# Nanobody recognition of a Pseudobutyrivibrio HNH endonuclease

The target is an HNH endonuclease from Pseudobutyrivibrio, or possibly one domain of it, and the binder is a 122-residue nanobody.

Target sequence: MSKSIMHQKDGTCYLCMMLKGDYDDHKITEEHHAVFGIANRNLAEHYGLKVYLCPEHHRTGKEAVHRNYKITKYLQEKAQVVFESKYPNESFREIFGKNFKLEDKPPEKKEIPKEPGFRFLEEE

Starting nanobody: QVQLQESGGGLVQPGGSLRLSCSASGSTDFIIRLGWYRQALGKQRELVANINVIGTTKYIDSVKGRFTISRDNAKNMVYLQMNSLKPEDTAVYFCNAKSLPSPPSTRVADYWGQGTQVTVSS

Predicted starting complex, target first:
């Protein structure tokens, strides 16, 4: 089990600190691998790309990483930043297959007319 | 490691508007919160507004509904739009960046700009 290069297991919640300025170090926390994907979980563990989160920020709250894509995006981008600082001779893109440090301009998103909520309905 | 530079201050009449800008440079990838503080003559510096890494904002009560903080990540800029200005808003306004050390700890580093004067008088 590797040590995290993003966050010490010291009783703090990473997202409590980053989002709310709450530095309480007596929280019950769960380990979260910051780069999603089955193949990426073992790589994130190997490189220490993990943080410790309270249940609210891990799973249950409105700003939980598993419920809020802004939080997921933030943590994956941060994981890449820290990785590149610690391992400057390695390619994050080649190892993890993605680049999370793209600008805030997502690929031009086509406005797709949304069908009604039922995909199996025939034309009416 | 983070350099901040404010602009946009000046003299304005009551009811007027100003937009403050703050440019961040240096090690900006580790900034966790950007904000504006102000210090009136003879008073302590006080928070005005801040914005976190996902865009959540906070304001002191005296400026709610009149001031808006925003950020432009592509340009490393933070803005304070100040509307319906009152004489009591007269102060030096300071840009602030809070940065988390690497690796993270319970201590946050504060960086400050030099300040920009806002004067609201008839």
């Amino acid at each position: 089990m590797s040590k995290s290069i993003m966050h010490q297991k010291d009783g703090t919640c990473y997202l409590c600190m980053m989002l709310k300025g709450d530095y309480d170090d007596h929280k019950i926390t769960e380990e979260h691998h910051a780069v999603f994907g089955i193949a990426n979980r073992n790589l994130a563990e190997h490189y220490g790309l993990k943080v410790y989160l309270c249940p609210e920020h891990h799973r249950t709250g409105k700003e939980a990483v598993h419920r809020n894509y802004k939080i997921t995006k933030y943590l994956q981008e941060k994981a890449q930043v820290v990785f590149e600082s610690k391992y400057p001779n390695e390619s994050f893109r080649e190892i993890f297959g993605k680049n999370f440090k793209l600008e805030d301009k997502p690929p031009e998103k086509k406005e797709i007319p949304k069908e009604p909520g039922f995909r199996f309905l025939e034309e009416e | 490691q983070v350099q901040l530079q404010e602009s946009g201050g000046g003299l304005v009449q009551p009811g007027g508007s100003l937009r403050l800008s703050c440019s961040a440079s240096g090690s900006t990838d580790f900034i966790i919160r950007l904000g504006w503080y102000r210090q009136a003559l003879g008073k302590q510096r006080e928070l005005v507004a801040n914005i976190n890494v996902i865009g959540t904002t906070k304001y002191i009560d005296s400026v709610k509904g009149r001031f808006t903080i925003s950020r432009d990540n592509a340009k490393n800029m933070v803005y304070l739009q100040m509307n319906s200005l009152k004489p009591e808003d007269t102060a030096v306004y300071f840009c602030n960046a809070k940065s988390l050390p690497s690796p993270p700890s319970t201590r946050v580093a504060d960086y400050w700009g030099q300040g920009t004067q806002v004067t609201v008088s008839s």

The site combines target helices, carrying M18, L19, Y74 and K78, with loops carrying H7 and Y23. At the start, the binder's CDR1 and CDR2 lie against the helices, while CDR3 also reaches the loops. Numbering is sequential along each chain and follows no antibody scheme.

All structures and binding outcomes here are computed, not measured. Each variant is made from, and compared with, the incumbent, the best design so far.

## R33Q and P104G

The predicted verdict on R33Q with P104G is that binding is destabilized. In the incumbent, R33 hydrogen-bonds to the backbone of target L19, and P104 rests on target H7 and Y14. The variant cannot be placed reliably, so its contacts are unknown. The starting design stays.

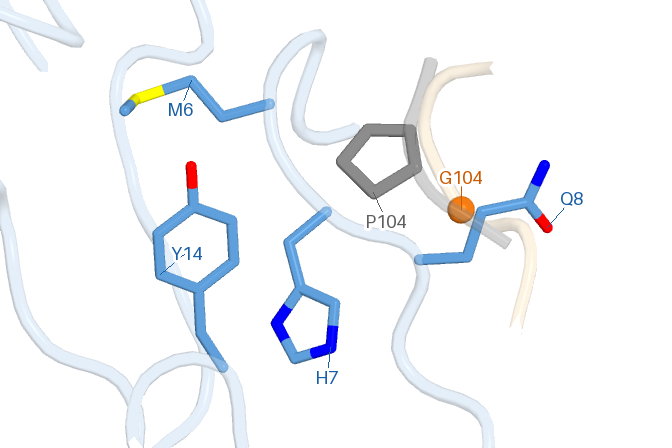
P104G, with the old side chain in gray, the new residue in orange and target M6, H7, Q8 and Y14 in blue. Only one of the repeated predictions is pictured each time, with dashes for its possible hydrogen bonds; the text follows the consensus of the predictions, so the two can differ.

## V53P and T106S

Introducing V53P and T106S greatly raises predicted affinity. In CDR2, proline keeps valine's contact with target Y74 and adds M18, while S106 in CDR3 meets target D10. The pose shifts, bringing binder F30 onto target V82. A compact, rigid ring may suit this nonpolar surface, though the credit cannot be divided. Both changes carry forward.

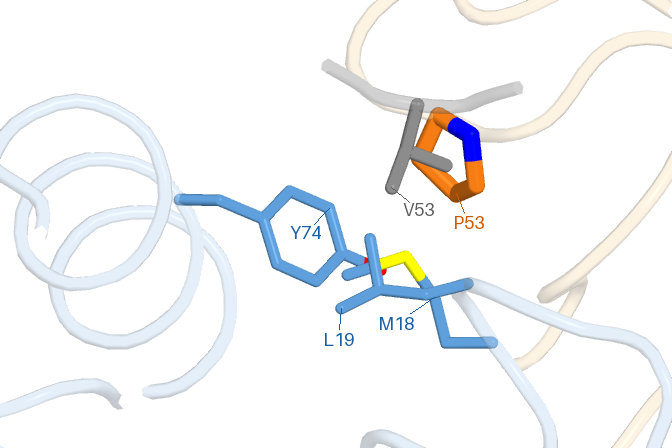
V53P beside target M18, L19 and Y74.

## I32N and V108A

Together, I32N and V108A make the modelled binder stickier toward the target. N32 in CDR1 still lies on target M18, and its amide forms hydrogen bonds that isoleucine's side chain cannot, to target Y23 and the M17 backbone. In the shifted pose, binder A108 bonds to target Y23 through its backbone, and binder F30 gains target M18, K78 and V81. This variant becomes the incumbent.

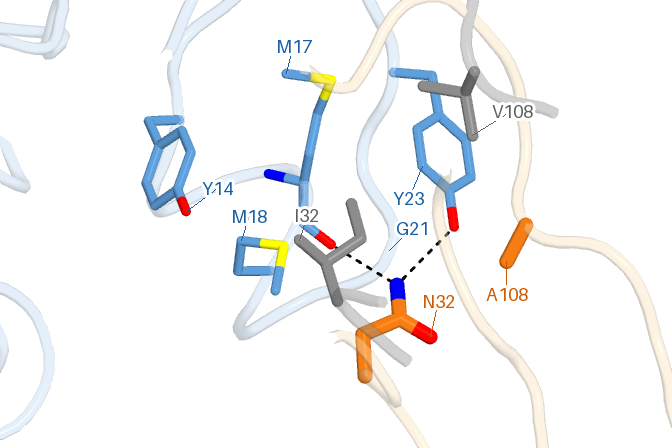
I32N and V108A near target M17, M18 and Y23.

## R33T and I54L

The predicted affinity of the R33T, I54L variant is about the same. T33 loses the bond to target L19's backbone, and L54 in CDR2 keeps target L19 but leaves E63, I71 and Y74. The pose shifts, and new contacts, including a salt bridge from binder D29 to target K101, may compensate. The incumbent stays.

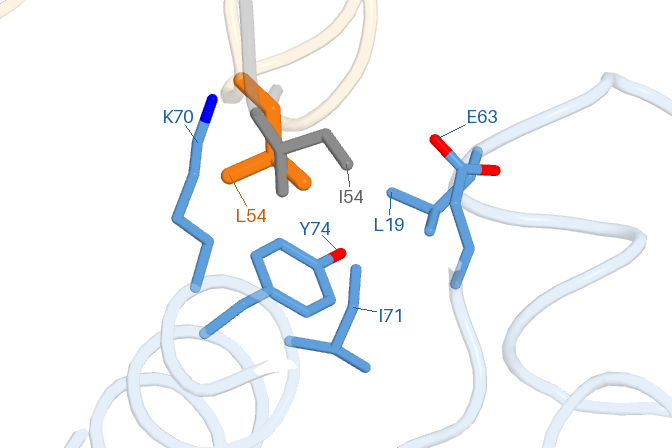
I54L among target L19, E63, I71 and Y74.

## R33I, L34M and K98E

When R33I, L34M and K98E enter the incumbent, predicted binding weakens. I33 trades the bond to target L19 for packing on K20, E98 only grazes target Y23, and binder position 34 has no lasting contact before or after. Binder N32 loses its bonds to target M17 and Y23, a possible cause. None of the changes is kept.

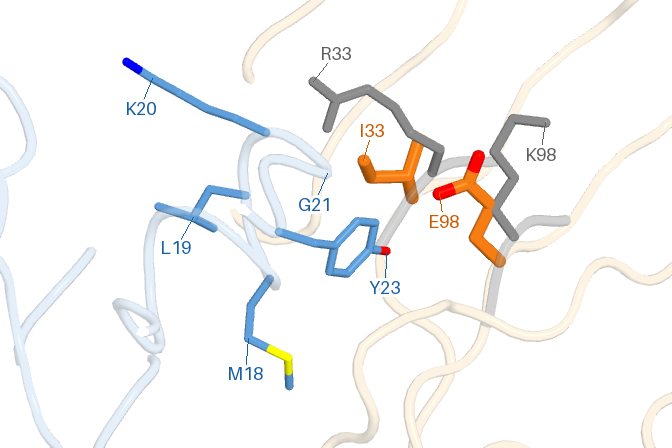
R33I and K98E near target L19, K20 and Y23.

## F30Q and L100V

F30Q with L100V is expected to be highly detrimental to binding. Binder F30 covers target M18, K78, V81 and V82, whereas glutamine finds no steady partner. V100 in CDR3 keeps target M18 but loses M17 and Y23. Lost nonpolar packing in both loops plausibly explains the drop, and the incumbent stands.

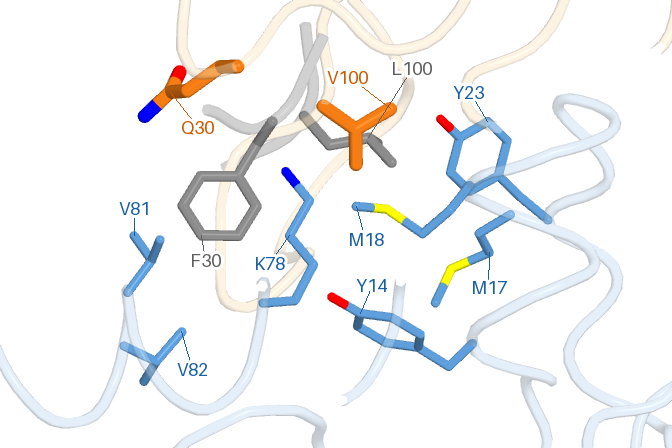
L100V and F30Q with target M18, Y23, K78, V81 and V82.

## D29E and I54M

For D29E with I54M, the computed verdict is strongly destabilizing. E29 in CDR1 keeps its backbone bond to target K78 but moves from V81 to V82 and S85, while M54 retains most of isoleucine's contacts. The cost may lie in the shifted pose, which takes binder F30 off target M18, K78 and V81. The pair is dropped.

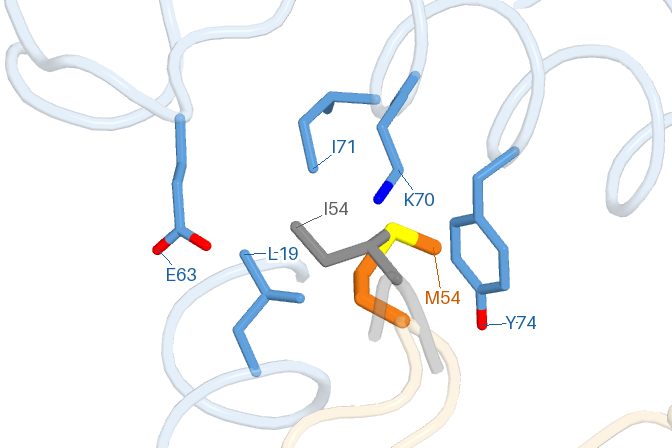
I54M among target L19, E63, I71 and Y74.

## P53A and T56I

Introducing P53A and T56I sharply lowers predicted affinity. A53 keeps target Y74 but loses L19, and I56 takes over target E63 from binder I54 as the pose shifts. These modest differences hardly explain so large a fall, though CDR2 may miss proline's rigidity. The incumbent remains.

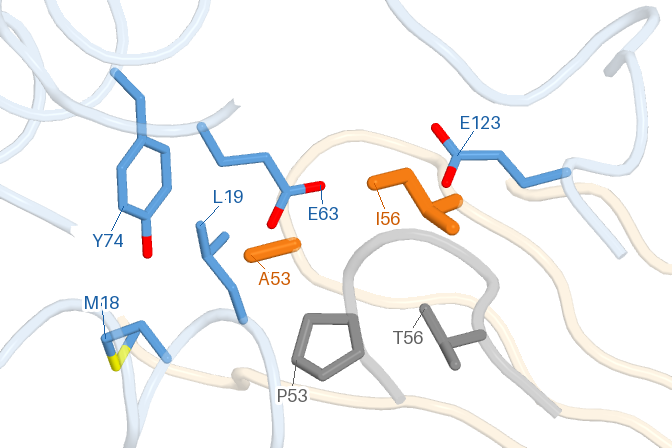
P53A and T56I near target L19, E63 and Y74.

## F30I and P53I

F30I and P53I render the modelled binder far less sticky. I30 settles on target Y74, E77 and K78, away from V81 and V82, and I53 loses target L19. In the new pose, binder N32 bonds to target Y74 instead of M17 and Y23. Both replacements are nonpolar, which suggests that shape matters too. Neither is kept.

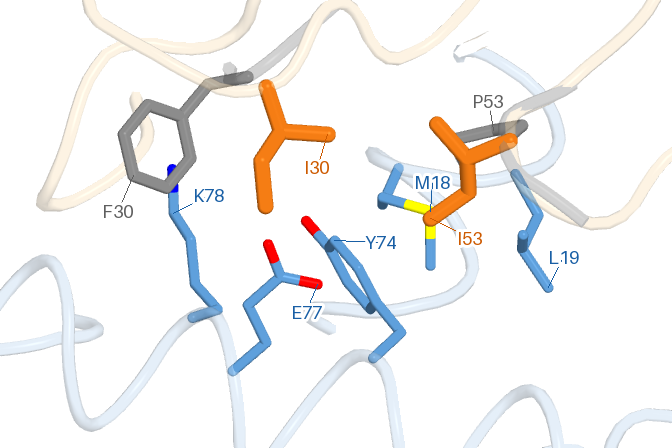
F30I and P53I near target Y74, E77 and K78, with the old binder laid onto the new pose.

## R33I, K98E and P101I

The predicted affinity of the R33I, K98E, P101I variant increases, making it the incumbent. The pose shifts, and E98 in CDR3 now packs against target Y23 and hydrogen-bonds to it, a natural pairing of carboxylate and phenol. Binder N32 loses its bonds to target M17 and Y23, I33 only brushes the target, and I101 makes no steady contact.

R33I and K98E fare worse alongside L34M, so the difference lies in adding P101I, retaining L34, or both. The effect is presumably indirect, through loop shape.

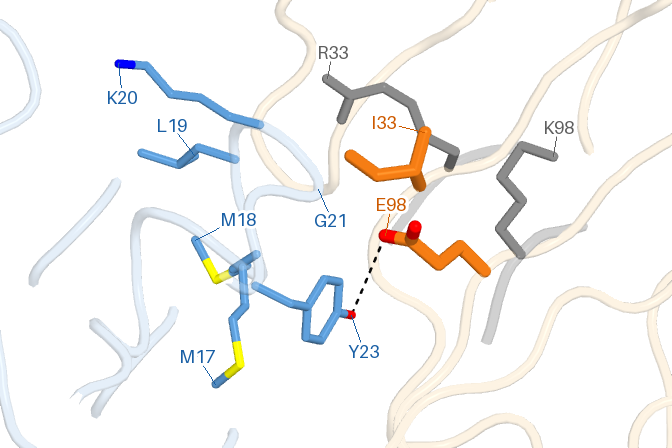
R33I and K98E with target M18, L19, K20 and Y23.

## D29E, L100R and P104R

With D29E, L100R and P104R in the incumbent, predicted binding is weakened. E29 preserves aspartate's contacts, but R100 leaves target Y23 for Y14 and M18. Binder P104 lies along target I5 to Q8; arginine gains a bond to target S4's backbone but loses M6 and H7. The new polar bonds may not repay the lost packing, and the incumbent stays.

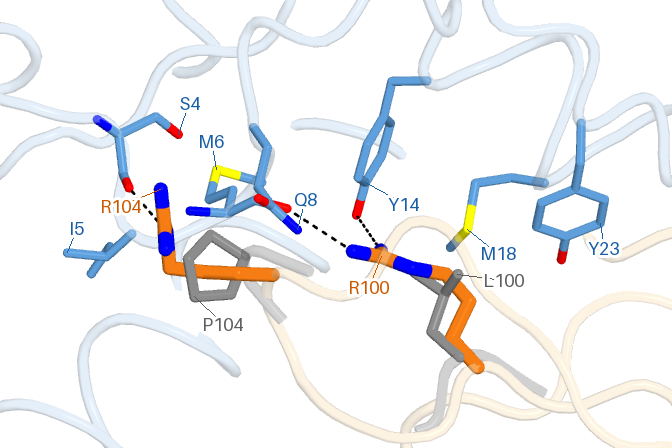
P104R and L100R near target S4, Q8, Y14 and Y23.

## T56Y, L100N and S105R

T56Y, L100N and S105R together are expected to harm binding. Y56 replaces threonine's hydrogen bond to target E63 with packing, N100 moves from target Y23 to M18, and R105, like serine, only skims target Q8. Binder E98 also stops packing against target Y23, so a looser hold on that ring may contribute. The variant is set aside.

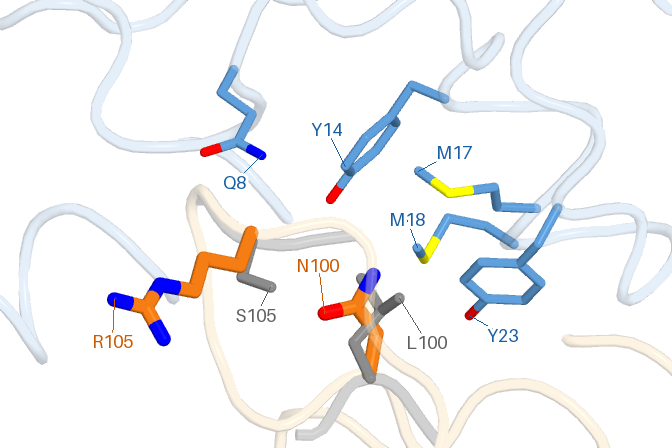
L100N and S105R near target Q8, M18 and Y23.

## P53L and P104V

The prediction for P53L with P104V is strong destabilization of binding. L53 keeps target Y74 but loses M18. V104 still touches target I5, M6 and H7, but lacks the backbone-to-backbone hydrogen bond with Q8. Either proline may hold its loop in a shape that fits, and both stay.

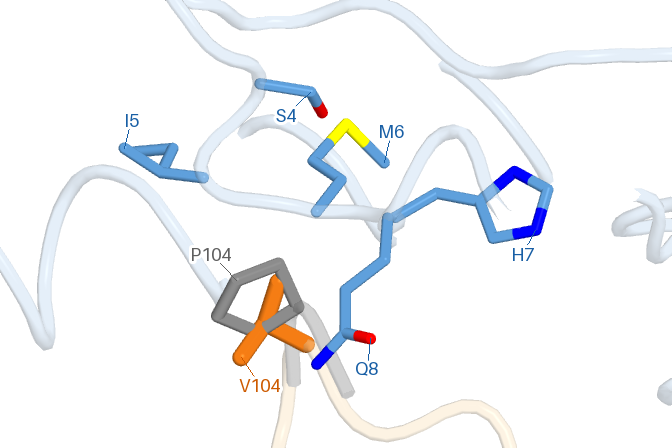
P104V along target S4, I5, M6, H7 and Q8.

## N32D and S105D

Introducing N32D and S105D greatly lowers computed affinity. D32 leaves target M18 for a hydrogen bond to Y74 and a salt bridge with K78, while D105 has no stable partner. The pose shifts, costing binder T56 its bond to target E63 and binder E98 its packing on target Y23. The new charge pair may draw the binder out of position. The incumbent holds.

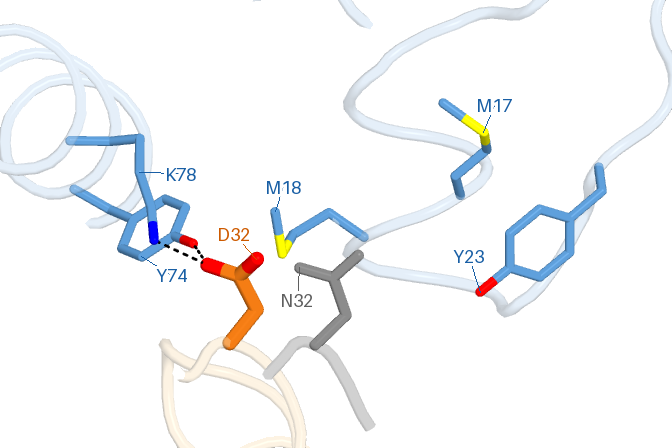
N32D with target M18, Y74 and K78.

## D29G, P53Y and E98D

D29G, P53Y and E98D leave the modelled binder much less sticky. G29 keeps the backbone bond to target K78 but loses V81, and D98 preserves the contacts with target Y23. Y53 exchanges target M18 for K78, and its bulk may drive the accompanying shift in pose. Nothing carries forward.

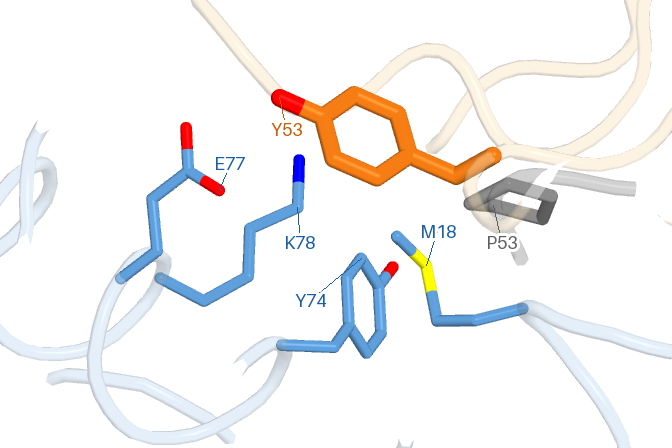
P53Y beside target M18, Y74, E77 and K78.

## N52G, P53G and S106R

The predicted affinity of the N52G, P53G, S106R variant decreases steeply. G52 loses asparagine's bond to target L19's backbone, and G53 scarcely reaches target M18 and Y74. R106 replaces hydrogen bonds to target D10 and T12 with salt bridges to D10 and D25. These apparently cannot offset a stripped, more flexible CDR2, and the incumbent stays.

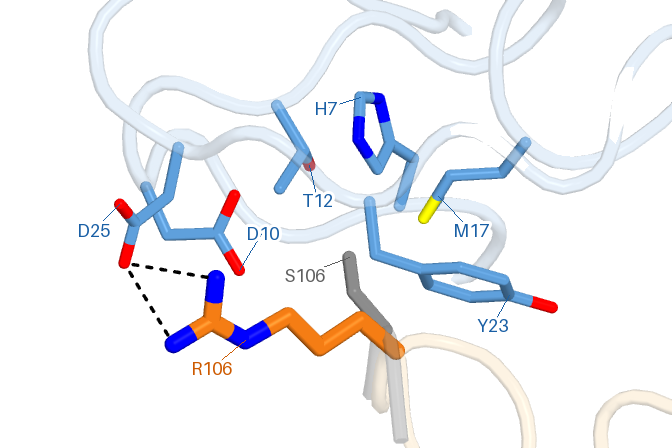
S106R near target D10, T12, M17 and D25.

## L100T, P104Q and A108P

When L100T, P104Q and A108P enter CDR3, predicted binding weakens. T100 moves from target Y23 to M18, while P108 stays on target Y23. Q104 bonds to target S4's backbone but gives up H7 and Q8. A poorer fit to the target's loops is a plausible cause, and the changes are not kept.

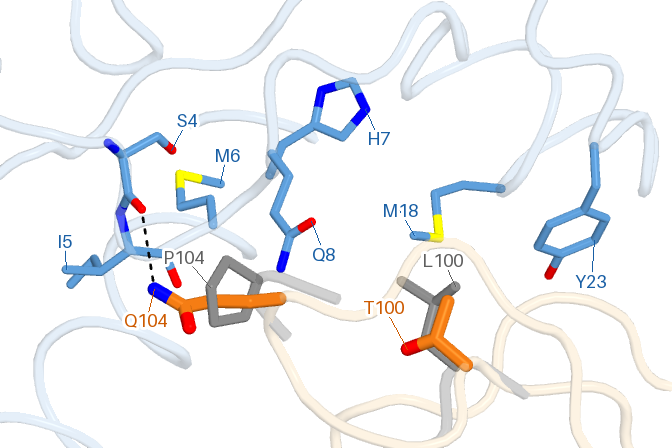
P104Q and L100T near target S4, H7, Q8, M18 and Y23.

## The final design and what the target wants

The best design carries I32N, R33I, V53P, K98E, P101I, T106S and V108A, and is predicted to bind far better than the start, with a confidently modelled interface.

Final nanobody: QVQLQESGGGLVQPGGSLRLSCSASGSTDFINILGWYRQALGKQRELVANINPIGTTKYIDSVKGRFTISRDNAKNMVYLQMNSLKPEDTAVYFCNAESLISPPSSRAADYWGQGTQVTVSS

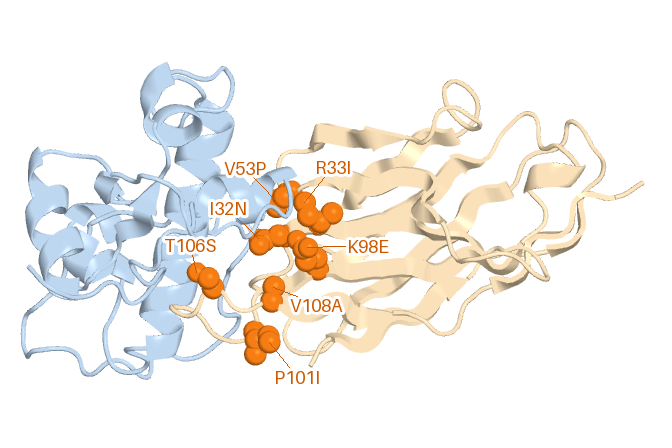
The final complex, with the target pale blue, the binder pale orange and side chains that differ from the start as orange spheres.

On the helices, the predictions favor closely fitted nonpolar groups: aromatic F30 against target K78, V81 and V82, compact P53 against target M18 and Y74, and branched I54 against target L19, K70 and I71. Around them, binder D29, N52 and T56 hydrogen-bond to target K78, L19 and E63 respectively, and neutral N32 rests on target M18.

On the loops, they favor binder P104 paired with target Q8's backbone, small polar S106 at target D10 and T12, and acidic E98 with nonpolar L100 and A108 around target Y23.

They disfavor variants that replace binder F30, P53, L100 or P104, or that gain salt bridges at the expense of existing packing. Because every variant combines changes, each single-position preference remains an inference.